Substitutions in a minibinder against orotidine 5'-phosphate decarboxylase

The target was orotidine 5'-phosphate decarboxylase from Alphaproteobacteria, modelled with this sequence: MPLLDIRDRLIVGLDLPTVDAAEEMVATLGDTVTFYKVGLQLCFAGGLTFAERLVDQGKKVFLDVKLLDIDNTVEHAVQNIAKLGMHFCTIHAYPKAMRAAVKGKGTSDLRLLAVTVLTSMDEADLAAAGYATNPAELVARRAADARAAGMNGIVCSPEEAGAMRAVVGAGMAIVTPGIRPAGSIVGDQKRVATPAAAIRAGADHLVVARPILEAADPKAAAKAILSEIEVASAI

The starting binder was a 75-residue minibinder: SKAIRETRKRLRKQAEQAKAQMEAHGIDNPEKMAEVKALIRFLSSGSTSTVHLLLTIFGMFLSQLNDYIDYEIAQ

Folding the sequences together gives this model.
């Protein structure tokens, strides 16, 4: 089994309002963090040009823009995203959109992630259609559709990662947001998705934002999370 | 260029309307509010570095935001 750079497992979400703030955070994190997520907020603040600069600096970038539109529009958007050198891009898990995205990426190195995480709208839609709400079945169906469409991975909750590995197989990435360090205060929910738990459940990449961005020492927070990932990976 | 200017105007109006709807109905979603505010700032800035890809992403976001707003109002 090839050695993995443990830094590839941590994606720092740059949920910041300005490129200046994002550049300062990247400079603070230095070589400790090699993989960043640029979401819609930062994208709207000049984040596409910034994302290209991160790629030029040797960083991997997850462009988290959650594409969903008619087939032709998704395909053309993905074609253009593929030219930016991004590592990941998110597509909503609707079969036509995912197939259009796969067509748009073509033979490029861009890896497409299907969003399988449920929203309150999804749950309401299931209830309105007369189904007993079964969130796990919808998540599994979205993951299976992503595999059938030729997607490169999924975004799912940490709790679902274990079950999703069986659905997507060994060749697809499982990316989990909603990660907080062990022992951190999360209101009354201390046992929510630690880095170690997510890795043991089968996640390939963890997206962490506020626990690093809001830490008194972001570099130290990132190093602690990397250490937790490394320990969990060895077990 | 003229088509891009008209698209920017249309998207700005849509973004401002979406934000106003969220405020009028008390929709409390800090992430979506931050995103729509960032979009309004970009579309209002007069920036000449318009990329067709950015305008496409903006349109997709606003379409999804309007669906979300409609859902929240119906609750």
């Amino acid at each position: 089994m090839p050695l993995l750079d443990i830094r590839d497992r941590l994606i720092v979400g740059l949920d910041l309002p300005t490129v200046d703030a994002a550049e300062e955070m990247v400079a603070t994190l230095g070589d400790t963090v090699t993989f960043y997520k640029v979401g819609l907020q930062l994208c709207f603040a000049g984040g596409l040009t910034f994302a290209e600069r991160l790629v030029d600096q040797g960083k991997k970038v997850f462009l988290d823009v959650k594409l969903l539109d008619i087939d032709n529009t998704v395909e053309h958007a993905v074609q253009n995203i593929a030219k930016l050198g991004m590592h990941f891009c998110t597509i909503h898990a609707y079969p036509k959109a995912m197939r259009a995205a796969v067509k748009g990426k073509g033979t490029s190195d861009l890896r497409l992630l299907a969003v399988t995480v449920l929203t309150s709208m999804d749950e309401a839609d299931l209830a309105a259609a007369g189904y007993a709400t079964n969130p796990a079945e919808l998540v599994a169906r979205r993951a299976a559709d992503a595999r059938a469409a030729g997607m490169n991975g999924i975004v799912c909750s940490p709790e679902e990662a274990g079950a999703m590995r069986a659905v997507v197989g060994a060749g697809m990435a499982i990316v989990t947001p909603g990660i907080r360090p062990a022992g951190s205060i999360v209101g009354d929910q201390k046992r929510v998705a630690t880095p170690a738990a997510a890795i043991r459940a089968g996640a390939d990449h963890l997206v962490v934002a506020r626990p690093i961005l809001e830490a008194a020492d972001p570099k130290a927070a990132a190093k602690a999370i990397l250490s937790e990932i490394e320990v969990a990976s060895a077990i | 260029s003229k088509a891009i200017r008209e698209t920017r105007k249309r998207l700005r109006k849509q973004a401002e309307q979406a934000k106003a709807q969220m405020e009028a109905h008390g929709i409390d979603n800090p992430e979506k509010m931050a995103e729509v505010k960032a979009l309004i700032r970009f579309l209002s800035s007069g920036s000449t570095s318009t990329v067709h890809l950015l305008l496409t992403i903006f349109g997709m976001f606003l379409s999804q935001l309007n669906d979300y707003i409609d859902y929240e109002i119906a609750q």

The site was a largely helical surface of the target. Leu40, Phe44, Leu48, Val65 and Ile81 offered hydrophobic side chains, with polar Gln41, Thr49 and Glu52 nearby. The site also took in the loop from Val65 to Asp69, His92 on a strand, and a helical patch of Ser120, Met121 and Ala124. The binder laid its second helix against target Leu40, Gln41 and Phe44, and ran its third across the site from target Leu48 to Met121. All structures and effects on binding here were computed predictions, not measurements.

1. The first design carried I57Y in the binder's third helix, and its interface was predicted to bind far worse than that of the start. Binder Ile57 had packed against target Val65, whereas the tyrosine variant could not be placed on the target with confidence. A bulky ring with a polar hydroxyl was probably a poor fit for a hydrophobic spot that accommodated a compact aliphatic side chain. Ile57 stayed.

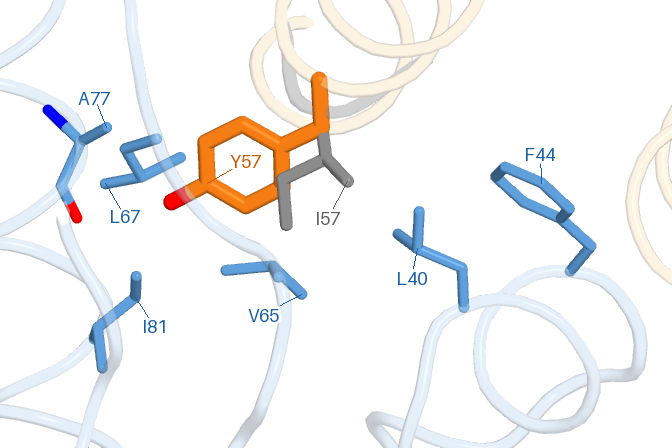
I57Y near target Phe44, Val65 and Leu67, with the old side chain in gray, the new one in orange and target residues in blue. Throughout, dashed lines are the polar contacts of just the one model drawn; the text follows the consensus of the predictions, so the two can differ.

2. Next came Y71A, near the end of the same helix, and predicted affinity worsened relative to the start. Binder Tyr71 had rested on target Ser120, Met121 and Ala124 while hydrogen bonding to the Ser120 backbone. With alanine, no reliable binding arrangement emerged. A methyl group can supply neither a ring's broad surface nor a hydrogen bond, and this design alone could not show which loss mattered. Tyr71 was retained.

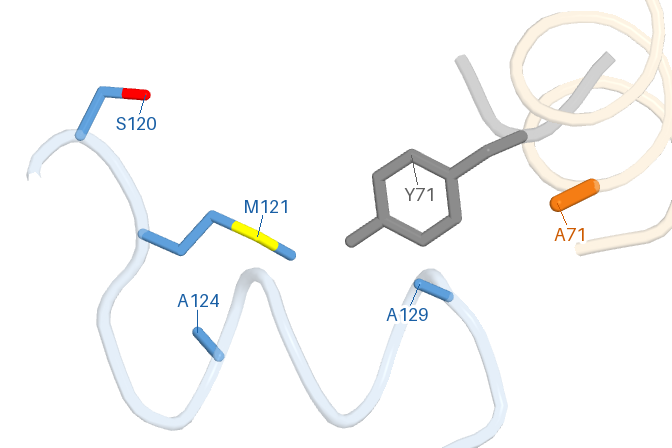
Y71A beside target Ser120, Met121, Ala124 and Ala129.

3. In the Y68V variant, the binder's modelled hold on the target was weaker than at the start. Binder Tyr68, a helical turn before Tyr71, had lain against target Met121, and with valine the binder's placement became uncertain. Aromatic rings pair well with methionine, and the short valine may have failed to reach it. The substitution was dropped.

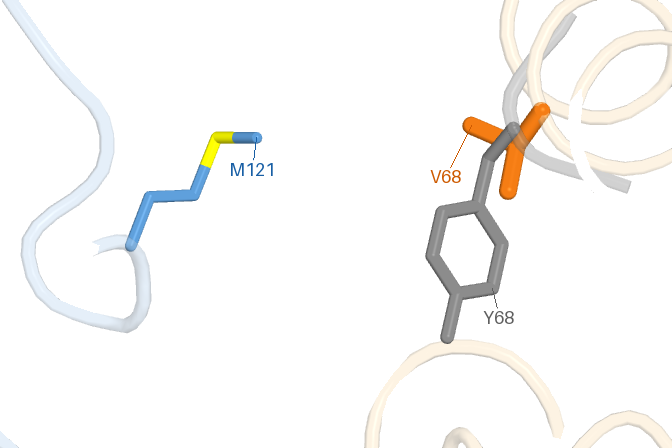
Y68V beside target Met121.

4. Y68E, at the same position, was predicted to be detrimental to binding relative to the start. Again the model gave no dependable complex. Glutamate is longer than valine, but it would bring a charge toward the nonpolar side chain of target Met121. Together, the two substitutions suggested that this position benefited from a large, uncharged surface, and binder Tyr68 remained.

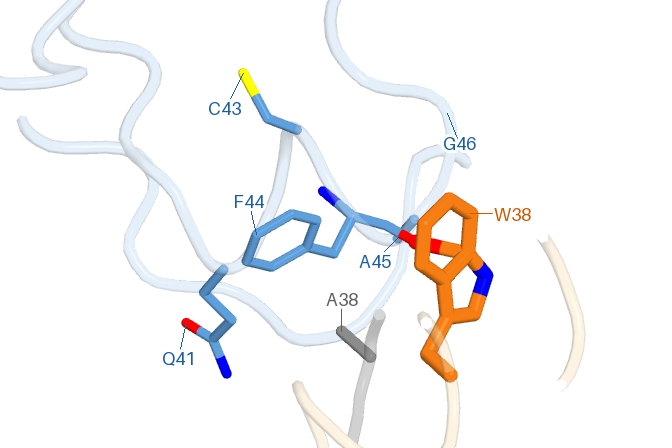
Y68E beside target Met121.

5. Given A38W in the second helix, the variant was expected to fall far short of the start in binding the target. Binder Ala38 had sat against target Gln41 and Phe44, and the tryptophan variant had no convincing bound position. Where an alanine already reaches the target there is often little spare room, so the large indole probably crowded the interface. Ala38 was kept.

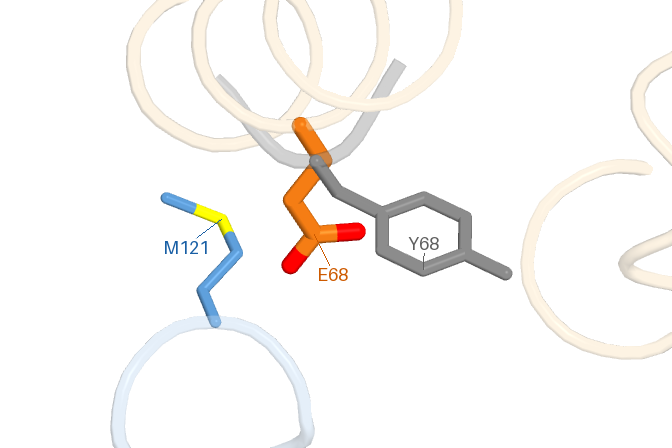
A38W with target Gln41, Cys43, Phe44, Ala45 and Gly46.

6. For the E35K variant, also in the second helix, the interface was predicted to bind worse than that of the start. Binder Glu35 had leaned on target Leu40 and Gln41, while the lysine variant was not docked with any certainty. The substitution reversed a charge, but neither target partner was charged, so the contacts left the loss unexplained. The start remained the best design so far.

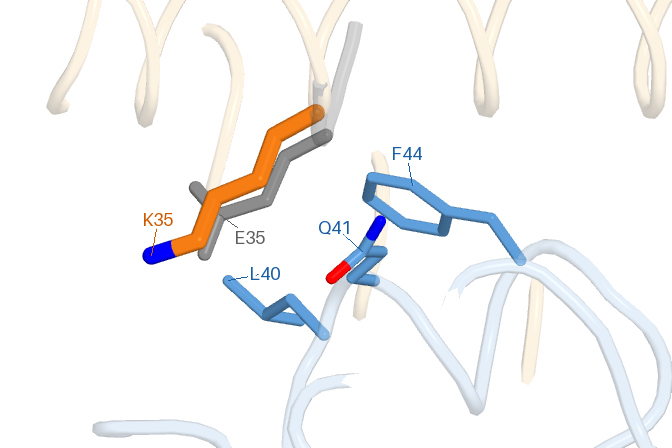
E35K with target Leu40, Gln41 and Phe44.

7. With F58G in the third helix, predicted affinity improved greatly over the start. Binder Phe58 had packed against target Phe44, which glycine only grazed. New packing appeared elsewhere, however: binder Ala34 met target Gln41, binder Leu54 met target Cys43, and binder Ile57 met target Phe44. The ring had probably propped the surfaces apart, and removing it seemed to outweigh glycine's usual cost to a helix. A side chain can touch the target and still hinder its neighbours. F58G was carried forward.

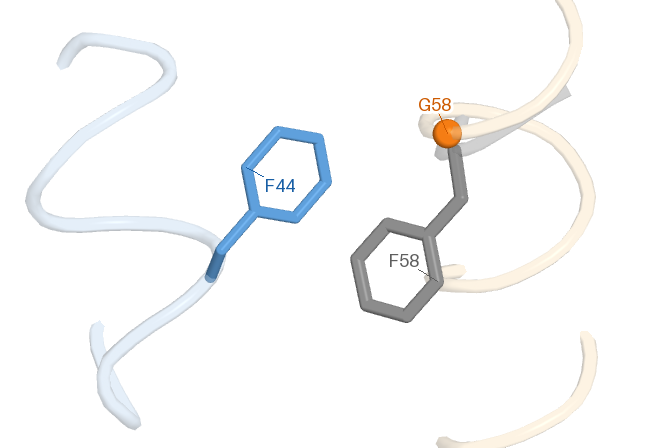
F58G beside target Phe44.

8. Y71F was predicted to be neutral for binding relative to the best design so far. Binder Phe71 lost the hydrogen bond to the backbone of target Ser120 but still covered Ser120, Met121 and Ala124. Set beside the earlier loss with alanine, this suggested that the ring mattered more than the hydroxyl. With no gain from the change, Tyr71 stayed.

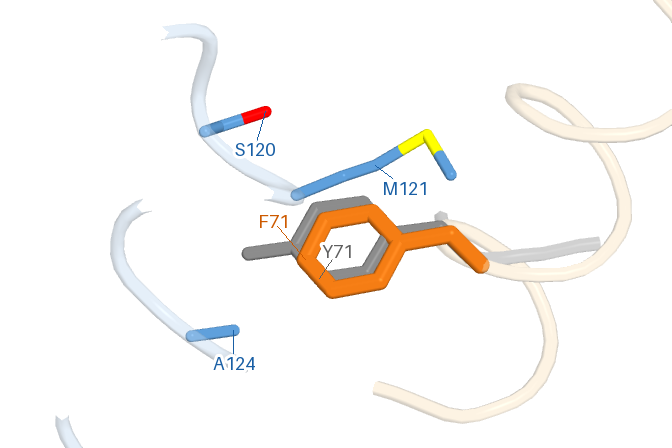
Y71F with target Ser120, Met121 and Ala124.

9. Under Q64T, in the third helix, the computed interaction with the target was essentially unaffected. Binder Gln64 had hydrogen bonded to target His92 and the backbone of target Lys66, whereas threonine packed against target Leu68. The new packing may have compensated, or the hydrogen bonds may have been worth little, since polar groups give up water to form them. Gln64 was retained.

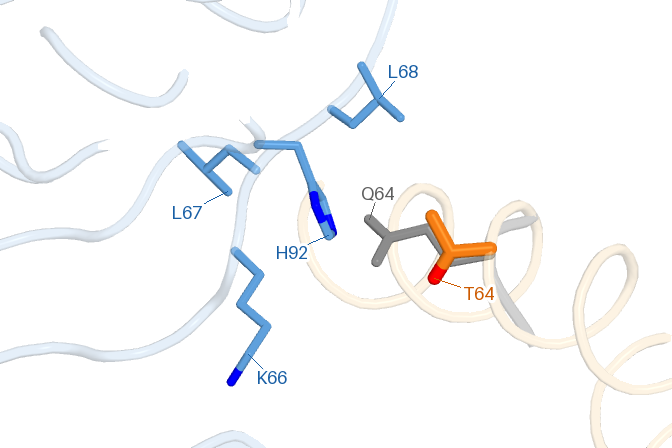
Q64T with target Lys66, Leu67, Leu68 and His92.

10. Given S49E, in the loop between the second and third helices, the variant was expected to surpass the best design so far in binding. Binder Ser49 had made no consistent contact, and glutamate only brushed target Thr49. The longer side chain could reach toward a polar partner, but so light a touch did not fully explain the gain. S49E was carried forward alongside F58G.

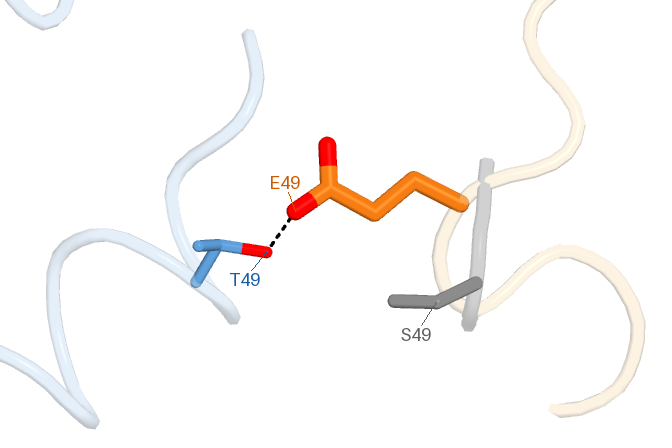
S49E beside target Thr49.

11. For the E35L variant, the interface was predicted to bind far worse than that of the best design so far. Leucine packed against target Leu40 and Gln41, as glutamate had. Yet binder Ala34 lost its contact with target Gln41, and binder Tyr68, on another helix, lost its contact with target Met121. The substitution may have shifted the whole binder, a reason to look beyond the substituted residue when reading a model. Glu35 stayed.

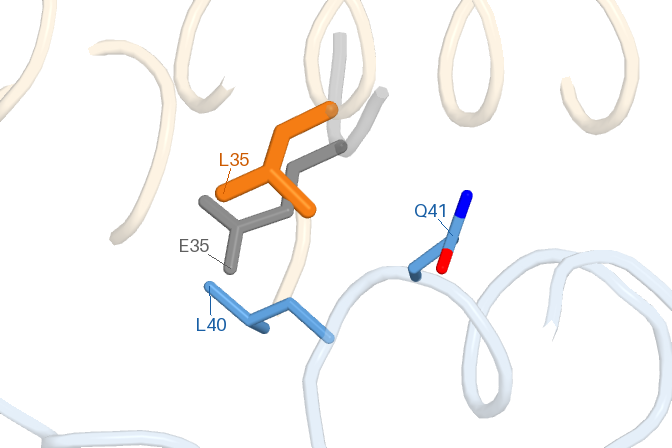
E35L with target Leu40 and Gln41.

12. With E35I, predicted affinity was roughly maintained. Isoleucine kept the packing against target Leu40 and Gln41 and also reached target Phe44, while binder Ala38 and Phe61 lost their contacts with that ring. This looked like an even trade. Because leucine and isoleucine fared so differently, shape probably mattered more here than hydrophobicity alone. The substitution was not adopted.

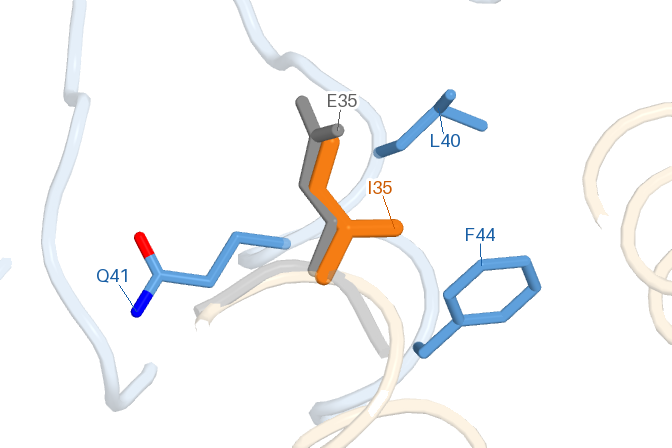
E35I with target Leu40, Gln41 and Phe44.

13. In the T50H variant, the binder's modelled hold was much stronger than in the best design so far. In the binder's loop, Thr50 had only skimmed target Leu48, whereas histidine packed against it and hydrogen bonded to target Glu52. An imidazole offers both a flat face and polar nitrogens, which plausibly suited this boundary between hydrophobic and charged surface. Elsewhere, binder Tyr71 regained a hydrogen bond to the backbone of target Ser120 that had lapsed along the way, and binder Ala38 lost contact with target Phe44. T50H joined F58G and S49E.

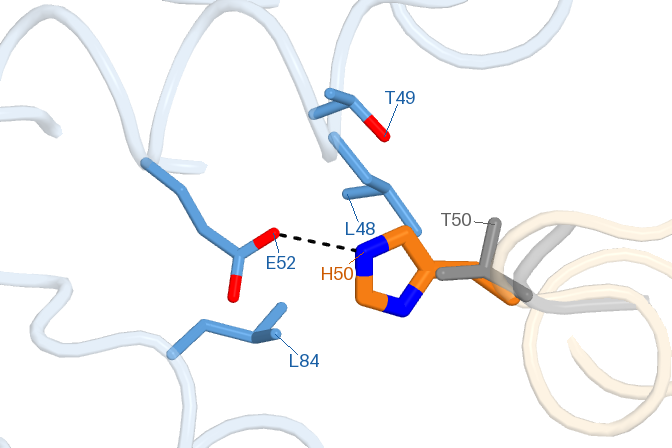
T50H with target Leu48, Thr49, Glu52 and Leu84.

14. E49T was predicted to be neutral for binding relative to the best design so far. With His50 beside it, binder Glu49 had formed a hydrogen bond to target Thr49, which the shorter threonine hardly reached. That bond therefore seemed dispensable, as did the negative charge, and the earlier advantage of glutamate over serine remained without a clear cause. Glu49 was kept.

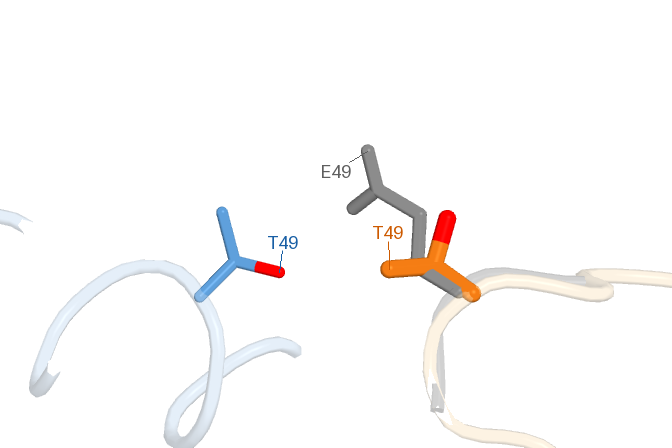
E49T on the binder beside Thr49 of the target.

15. Under A34H, in the second helix, the computed interaction with the target was about the same. Histidine lay against target Gln41 as alanine had, while binder Tyr71 lost its hydrogen bond to the backbone of target Ser120. Binder position 34 apparently had room for a ring but offered it no new partner. The result also agreed with Y71F in suggesting that the lost bond counted for little. Ala34 stayed.

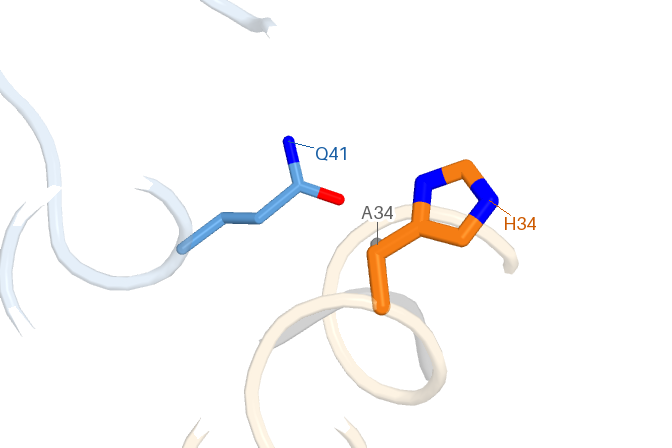
A34H beside target Gln41.

16. Given Q64I, the variant was expected to roughly equal the best design so far in binding. The hydrogen bonds of binder Gln64 gave way to faint contact with target Lys66, Leu68 and His92. Unlike threonine, isoleucine gained no firm packing in exchange, so the simplest reading of both designs was that these bonds added little net strength. Gln64 remained.

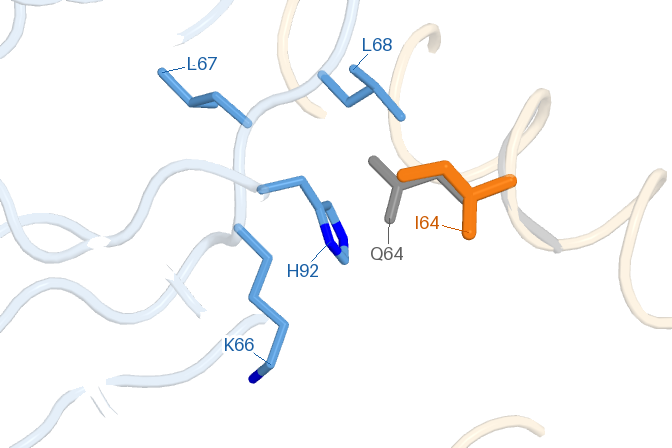
Q64I with target Lys66, Leu67, Leu68 and His92.

The best design overall was design 13, which combined F58G, S49E and T50H. It had a confidently modelled interface and was predicted to bind far better than the start. Its sequence was: SKAIRETRKRLRKQAEQAKAQMEAHGIDNPEKMAEVKALIRFLSSGSTEHVHLLLTIGGMFLSQLNDYIDYEIAQ

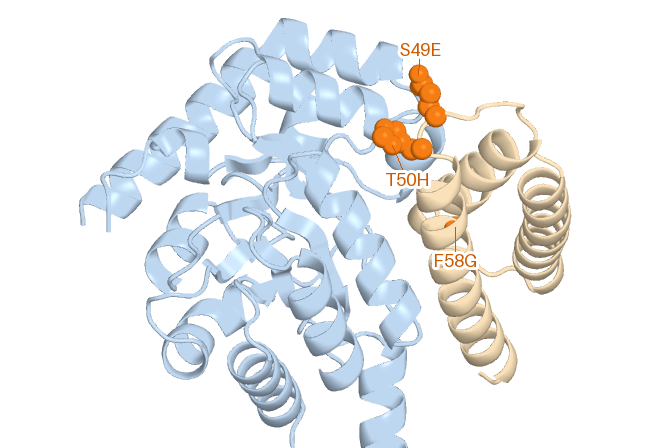
The final complex, with the target in pale blue, the binder in pale orange and the side chains that differ from the start as orange spheres.

Against this target, the predictions favoured a closely fitting hydrophobic core. Binder Leu39, Phe42, Ile57 and Phe61 gathered around target Phe44, binder Leu53 and Leu54 covered target Leu48, and binder Met60 lay against target Leu67 to Asp69, Thr73 and Val74. Of these binder residues only Ile57 was varied, so the roles of the others rested on their contacts alone. In and around the core, the predictions preferred glycine to phenylalanine at binder position 58, alanine to tryptophan at 38 and isoleucine to tyrosine at 57, making aromatic bulk the main thing to avoid at those positions.

Away from the core, the predictions favoured rings: histidine at binder position 50, against target Leu48 and Glu52, tyrosine at 68, and tyrosine or phenylalanine at 71, both against target Met121. Smaller side chains at 68 and 71 were disfavoured. Binder position 49 did better with glutamate than with serine and later accepted threonine. Position 35 suited glutamate or isoleucine, but not lysine and especially not leucine. Positions 34 and 64 tolerated the substitutions tried. Overall, predicted binding appeared to depend more on close fit and well-placed rings than on keeping the hydrogen bonds made by binder Glu49, Gln64 or Tyr71.